The binder covered a patch of the Streptomyces DUF4178 domain-containing protein made up of an exposed β-strand edge and a neighbouring loop rich in hydrophobic side chains. It was a 65-residue minibinder that laid its first strand along that edge.

Target sequence: MSDSDRSGWLDVLRDRVVTDVLVPGWADRDGLFVEFRPQPEVVWLQLDEGVLRLRSVGQYDALEIREAERVDWSDIEFLDEAEDEVMVASWGEQFFGDGFEQLRCLEARAYETAAGNWPKCLALEFEGANTLFFDPTWVFGIRIGRLSDEEFWRRQHGPDAGTAVAVTSYR

Starting binder sequence: MDAYELARRLFPDAKLVRAIRLITPEGSLWAFQFIVRDPDDGSLEYRTVIVETDNEDDILDYEVL

Folding the sequences together gives this model.
Amino acid sequence: MSDSDRSGWLDVLRDRVVTDVLVPGWADRDGLFVEFRPQPEVVWLQLDEGVLRLRSVGQYDALEIREAERVDWSDIEFLDEAEDEVMVASWGEQFFGDGFEQLRCLEARAYETAAGNWPKCLALEFEGANTLFFDPTWVFGIRIGRLSDEEFWRRQHGPDAGTAVAVTSYR
Amino acid sequence: MDAYELARRLFPDAKLVRAIRLITPEGSLWAFQFIVRDPDDGSLEYRTVIVETDNEDDILDYEVL
């Protein structure tokens, strides 16, 4: 990951607040409820201004992280190939609890190798809220977990497993 | 009146068991599922309120399933 790419999304996290977590997927409204099938190859952190886009890349290998002005999935062709409508779920309350409004990210922990252009995984620690752990190694896209998932990942794939993965903490 | 207040007004005594908000370019689609107990025989029935709002969260339409 280039220094300018890393500096860009780190500055966004330092300077802005997160107001939602957005996940694309297929919505089926034919039943007794709206059945939503998440397709988290991409997820977004909604910000007070713009979004931070996280995308699984390299065939479940790494997490591309970019600032964008808005939610956009036009470059993810398979989302529009299904018969069901593509919609974006608002999951901020699911992850941060009922009644949250906006949260500042207090620390980012990036898991990287020397050869990689993008982090293997990313943990974000928020004020007053749980840590979110973004893991793109899942065949269905980005797994959004918590601190215990980060701890498990470290033991199975990360520094605690003796791999070449290093963690860097940014505040 | 927001979308949840509308749904709660339609089912004032029922327990909310599922909710989802889906974002569209034009606004949002809200779904609220309640479990309703028949007072006579105690059987359980699921009822769903679908609410459409604009980008200001003003209600445009709703449906009960």
């Amino acid at each position: 990951m280039s220094d300018s790419d890393r500096s860009g999304w780190l500055d966004v996290l330092r300077d802005r607040v997160v107001t939602d977590v957005l996940v694309p997927g297929w919505a089926d409204r034919d039943g007794l409820f709206v059945e939503f099938r998440p397709q988290p190859e991409v997820v977004w952190l909604q910000l007070d201004e713009g979004v931070l886009r996280l995308r699984s890349v390299g065939q479940y290998d790494a997490l591309e992280i970019r600032e964008a002005e808005r939610v956009d999935w036009s470059d993810i062709e398979f989302l529009d190939e299904a018969e069901d409508e593509v919609m974006v779920a608002s999951w901020g309350e699911q992850f941060f609890g009922d009644g949250f409004e906006q949260l500042r990210c207090l620390e980012a922990r990036a898991y990287e190798t020397a050869a990689g252009n993008w982090p293997k995984c990313l943990a974000l620690e928020f004020e007053g809220a749980n840590t979110l752990f973004f893991d793109p190694t899942w065949v269905f896209g980005i797994r959004i977990g918590r601190l215990s998932d980060e701890e498990f990942w470290r033991r199975q794939h990360g520094p605690d497993a003796g791999t070449a993965v290093a963690v860097t903490s940014y505040r | 009146m927001d979308a949840y207040e509308l749904a709660r007004r339609l089912f004032p005594d029922a327990k909310l068991v599922r909710a989802i908000r889906l974002i569209t370019p034009e606004g949002s689609l809200w779904a609220f599922q309640f479990i309703v107990r028949d007072p006579d025989d105690g059987s359980l029935e699921y009822r769903t309120v679908i609410v459409e709002t604009d980008n200001e969260d003003d209600i445009l339409d709703y449906e009960v399933l």

All complexes described here were computer predictions, and each effect on binding was estimated from them rather than measured.

At the start, binder Arg21 and Ile23 made backbone hydrogen bonds with target Ser90 and Val88, while binder Leu22 rested against target Phe36, Met87 and Ala89. Binder Arg18, Ile20, Ala31, Gln33 and Thr48 gathered around target Phe33. Each edit was made on the best design so far, called the parent sequence.

## Round 1: L22V

In terms of predicted binding, L22V made the binder inferior to the parent sequence. Leu22, on the binder's first strand, had reached target Phe36, Met87 and Ala89, whereas the valine variant could not be placed reliably. Valine is one carbon shorter and probably could not span this hydrophobic patch.

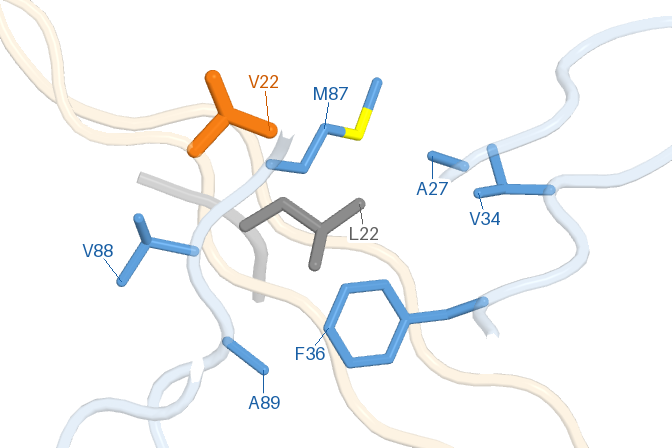
L22V, with the old side chain gray, the new one orange, and target residues including Phe36, Met87 and Ala89 blue. In every panel, a dashed line is a polar contact in that particular model; a bond that most other predictions lack is treated as absent in the text.

## Round 2: Q33I

Relative to the parent sequence, Q33I gave a poorer predicted binder. Gln33, on the binder's second strand, had leaned on target Phe33, and with isoleucine the binding mode became uncertain. Added hydrophobicity was evidently not enough beside this ring, perhaps because a branched side chain fitted less well than flexible glutamine.

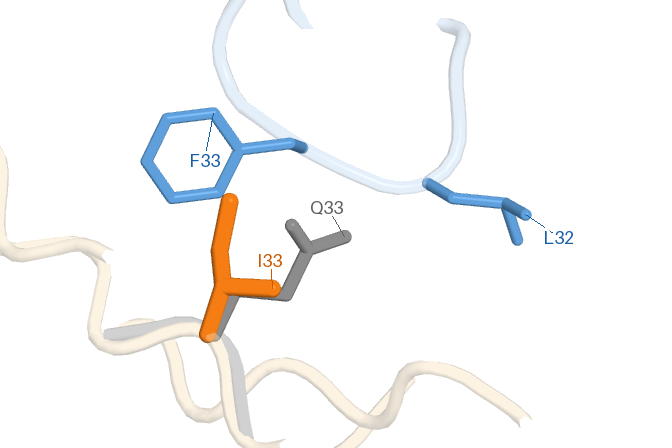
Q33I, laid onto the earlier design's pose, beside target Leu32 and Phe33.

## Round 3: T48S

Variant T48S led to a large predicted affinity gain. On the binder's third strand, serine kept threonine's hydrogen bond to the backbone of target Leu32 but gave up the contact with target Phe33.

Elsewhere, binder Thr24, Pro25 and Leu29 came to touch target Met87, Trp73 and Arg29, respectively, while binder Ile23 lost its contact with target Ser90. Removing the methyl group may have let the binder settle across a wider surface. The T48S variant became the parent sequence.

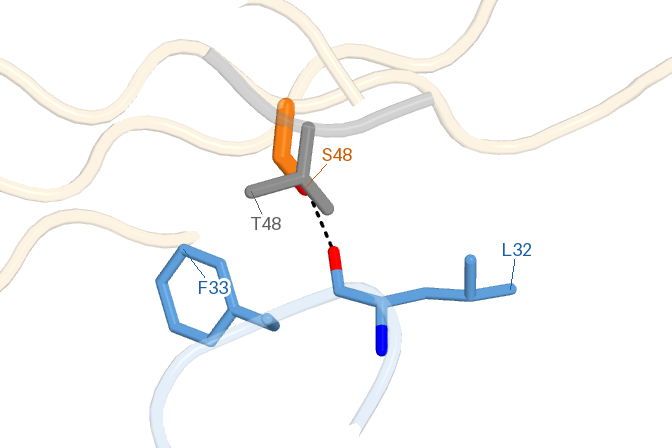
T48S beside target Leu32 and Phe33.

## Round 4: L22V

According to the prediction, L22V, now combined with Ser48, made the binder far worse at holding the target. In this parent sequence Leu22 touched target Val34 as well as Phe36, Met87 and Ala89. Valine again left no dependable placement, suggesting that leucine's reach mattered in both backgrounds.

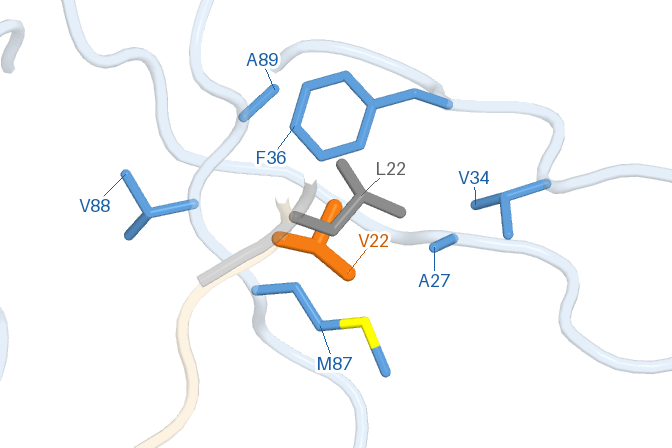
L22V among target Val34, Phe36, Met87 and Ala89.

## Round 5: P25A

The computed effect of P25A on binding, judged against the parent sequence, was a large reduction. Pro25, in a binder loop, had rested on target Trp73. Alanine found no steady partner, although binder Ala31 picked up target Val34. Proline rings stack well on aromatic faces and also stiffen loops, so either property may have been missed.

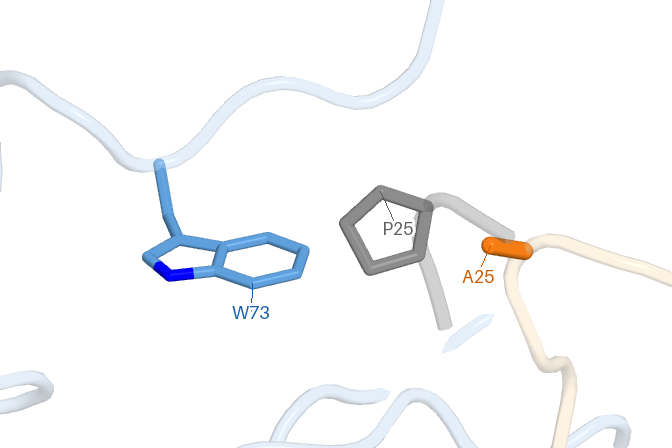
P25A next to target Trp73.

## Round 6: R18A

Basically, R18A pushed predicted binding sharply downward. Alanine at this first-strand position still touched target Phe33, as arginine had, but binder Thr24 and Pro25 came away from target Met87 and Trp73. Arginine's length and charge, near target Glu35, may have helped orient the binder, though the local contacts did not explain the distant losses.

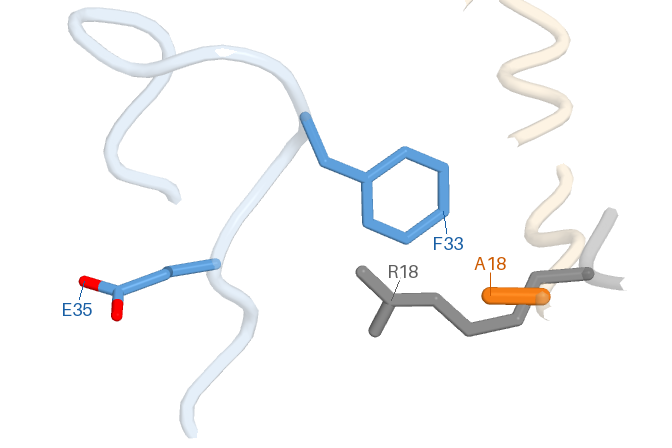
R18A with target Phe33 and Glu35.

## Round 7: I23S

In terms of modelled binding, I23S left the binder far inferior to the parent sequence. Binder Ile23 had both hydrogen-bonded to the backbone of target Val88 and nestled against that residue. The serine variant had no trustworthy pose. Serine retains the same backbone groups, so the likely losses were nonpolar bulk and isoleucine's preference for a strand conformation.

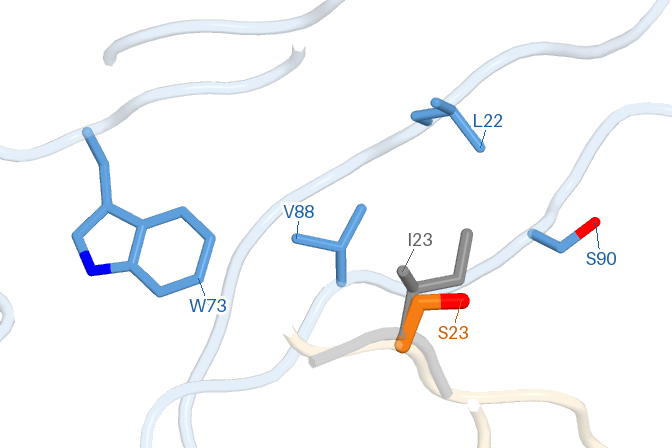
I23S with target Leu22, Trp73, Val88 and Ser90.

## Round 8: I23A

Relative to the parent sequence, I23A produced a much poorer predicted binder. The pairing with target Val88 again gave way to an uncertain placement. Since nonpolar alanine also fared badly, serine's hydroxyl was unlikely to have been the main problem, and the position seemed to need a larger, strand-favoring side chain.

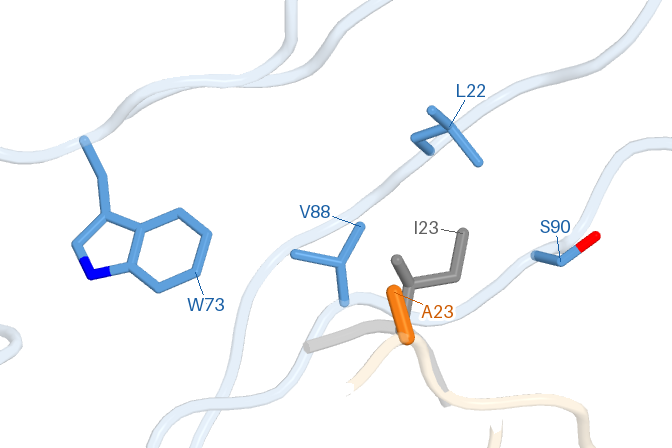
I23A with target Leu22, Trp73, Val88 and Ser90.

## Round 9: R21S

Variant R21S brought a large predicted affinity loss. Binder Arg21 had lain against target Ser90 and shared a backbone hydrogen bond with it, but serine only grazed target Val88, Ala89 and Ser90. Target Val34 also traded its contact with binder Leu22 for one with binder Ala31. A small side chain here apparently could not support the strand pairing.

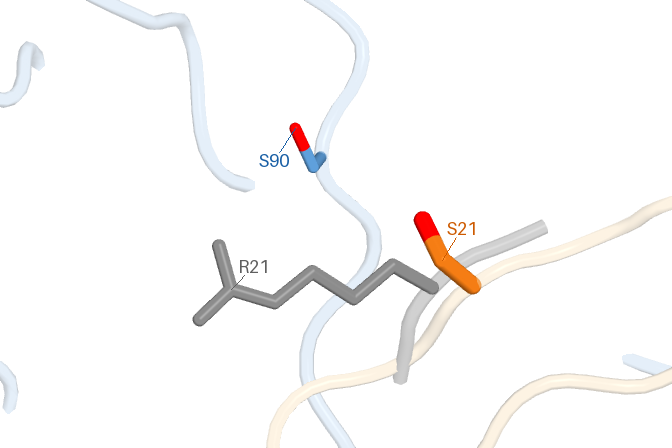
R21S opposite target Ser90.

## Round 10: I20D

According to the prediction, I20D made the binder much worse at holding the target. First-strand Ile20 had sat against target Phe33 and Phe36, while aspartate merely brushed Phe36. Contacts shifted around it: among other changes, binder Arg18 left target Phe33 for the backbone of Phe36, and binder Thr24 lost target Met87. Placing a carboxylate among aromatic rings probably stripped it of water with little in return.

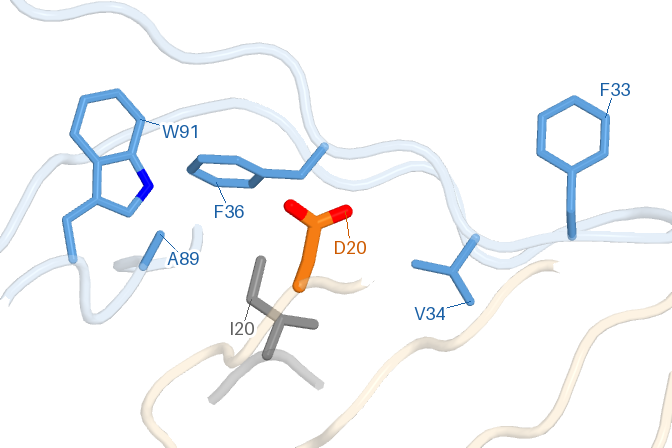
I20D near target Phe33, Phe36 and Trp91.

## Round 11: L65R

The predicted effect of L65R on binding, judged against the parent sequence, was an improvement. Leu65, ending the binder's fourth strand, had hardly reached target Gly31 and Leu32. Arginine hydrogen-bonded to the backbone of target Arg29 and Gly31 and lay along Leu32, while binder Leu29 and Ala31 gained contact with target Val34.

A long side chain tipped with hydrogen-bond donors plausibly suited this loop's exposed carbonyls. L65R joined T48S in the parent sequence.

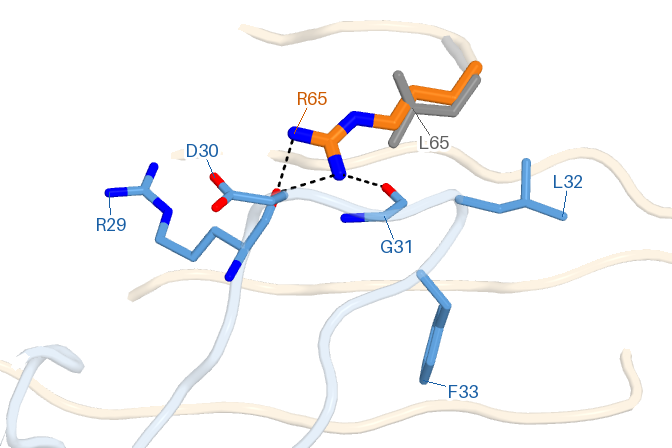
L65R beside the target loop from Arg29 to Phe33.

## Round 12: A19K

In short, A19K pushed predicted binding upward. Ala19, on the binder's first strand, had only skimmed target Phe33, whereas lysine formed salt bridges with target Glu93 and Asp98. Reaching this acidic pair seemed to outweigh the lost contact between binder Leu22 and target Val34. A19K was carried forward.

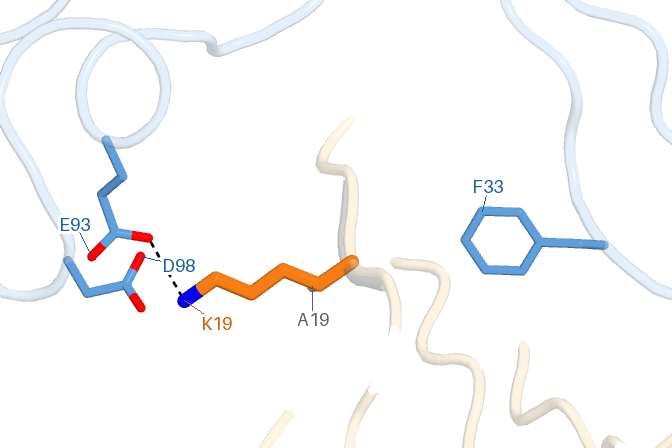
A19K with target Phe33, Glu93 and Asp98.

## Round 13: T24D

In terms of expected binding, T24D made the binder far inferior to the parent sequence. Aspartate in this binder loop still touched target Met87, as threonine had, but put a negative charge close to target Glu85. Binder Ile23, Pro25 and Leu29 lost their packing against target Val88, Trp73 and Val34, respectively, consistent with repulsion displacing the loop and its neighbours.

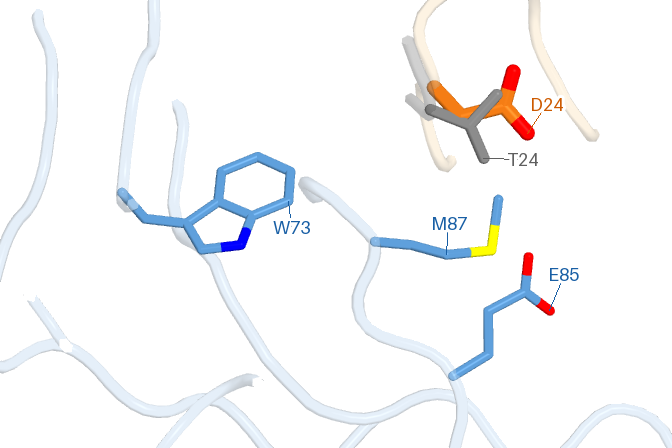
T24D with target Trp73, Glu85 and Met87.

## Round 14: R21H

Relative to the parent sequence, R21H gave a roughly equivalent predicted binder. Histidine preserved both the backbone hydrogen bond and the packing with target Ser90. Taken with R21S, this suggested that side-chain bulk mattered more here than a full positive charge. The parent sequence kept Arg21.

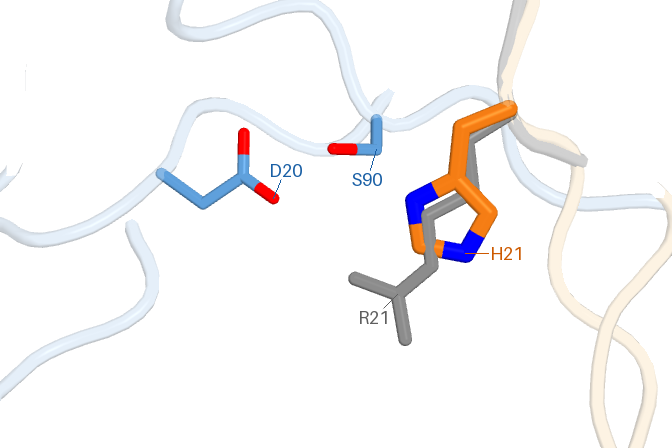
R21H with target Asp20 and Ser90.

## Round 15: R65K

Variant R65K came out near parity in predicted affinity. Lysine reproduced arginine's hydrogen bonds to the backbone of target Arg29 and Gly31 and its contact with Leu32, and binder Leu22 regained target Val34. Either long, basic side chain appeared to serve, and the parent sequence kept Arg65.

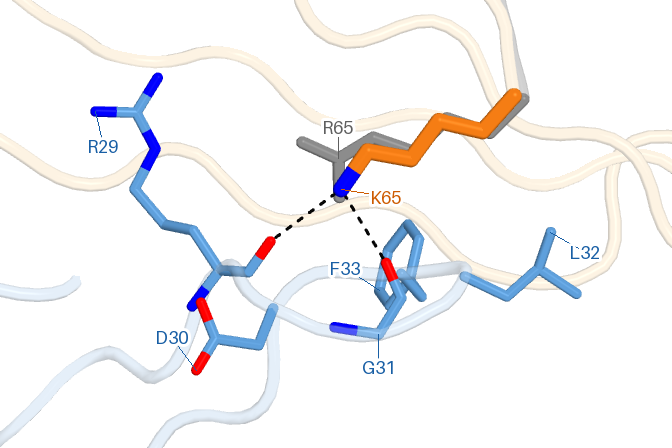
R65K beside target Arg29, Gly31 and Leu32.

## Round 16: F32Q

According to the prediction, F32Q made the binder worse at holding the target. Both side chains at this second-strand position scarcely met target Phe33, yet binder Thr24, Pro25 and Leu29 lost target Met87, Trp73 and Val34, respectively. Direct contacts did not explain this; Phe32 may have supported the binder's own fold.

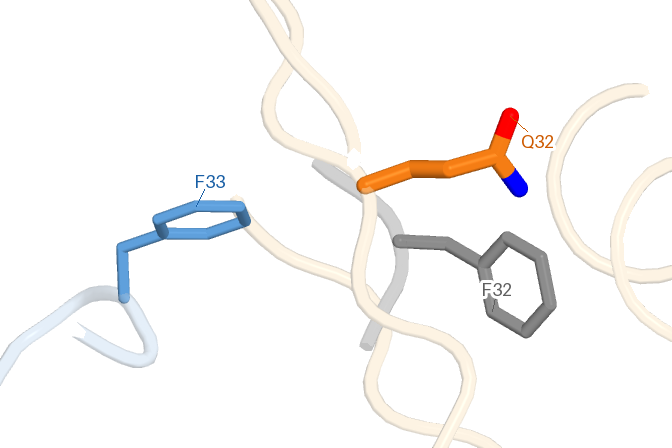
F32Q near target Phe33.

## The resulting design

The best design carried T48S, L65R and A19K. Its predicted binding was far better than that of the starting design, and its interface was modelled with confidence.

Final binder sequence: MDAYELARRLFPDAKLVRKIRLITPEGSLWAFQFIVRDPDDGSLEYRSVIVETDNEDDILDYEVR

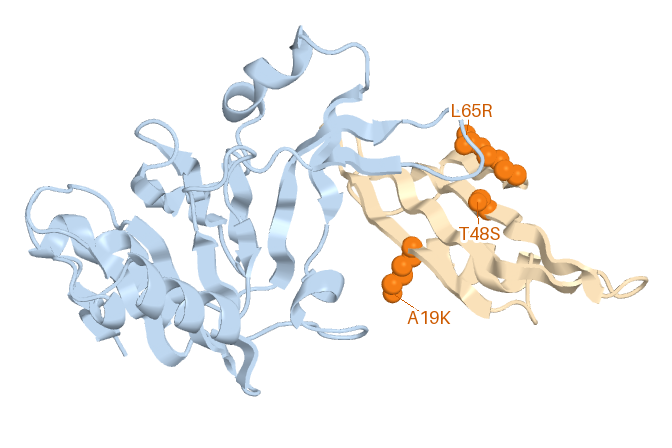
The whole final complex, with the target pale blue, the binder pale orange, and the side chains changed by A19K, T48S and L65R as orange spheres.

## What the target wanted

The predictions favored a binder strand paired with target Val88 and Ser90 and backed by substantial side chains: arginine or histidine at binder position 21 and isoleucine at 23. Hydrophobic binder Ile20 and Leu22 covered target Phe33, Phe36, Met87 and Ala89, and binder Pro25 met target Trp73. Around target Phe33, the preferred binder residues were arginine at 18, glutamine at 33 and a small, hydrogen-bonding serine at 48.

At the rim, the predictions favored long, basic side chains: lysine at binder position 19 for target Glu93 and Asp98, and arginine or lysine at 65 for the target's loop backbone. They disfavored trimming binder positions 18, 21, 22, 23 or 25, placing aspartate against the target's aromatic patch or near its Glu85, and exchanging binder Phe32 for glutamine, even though that residue hardly touched the target.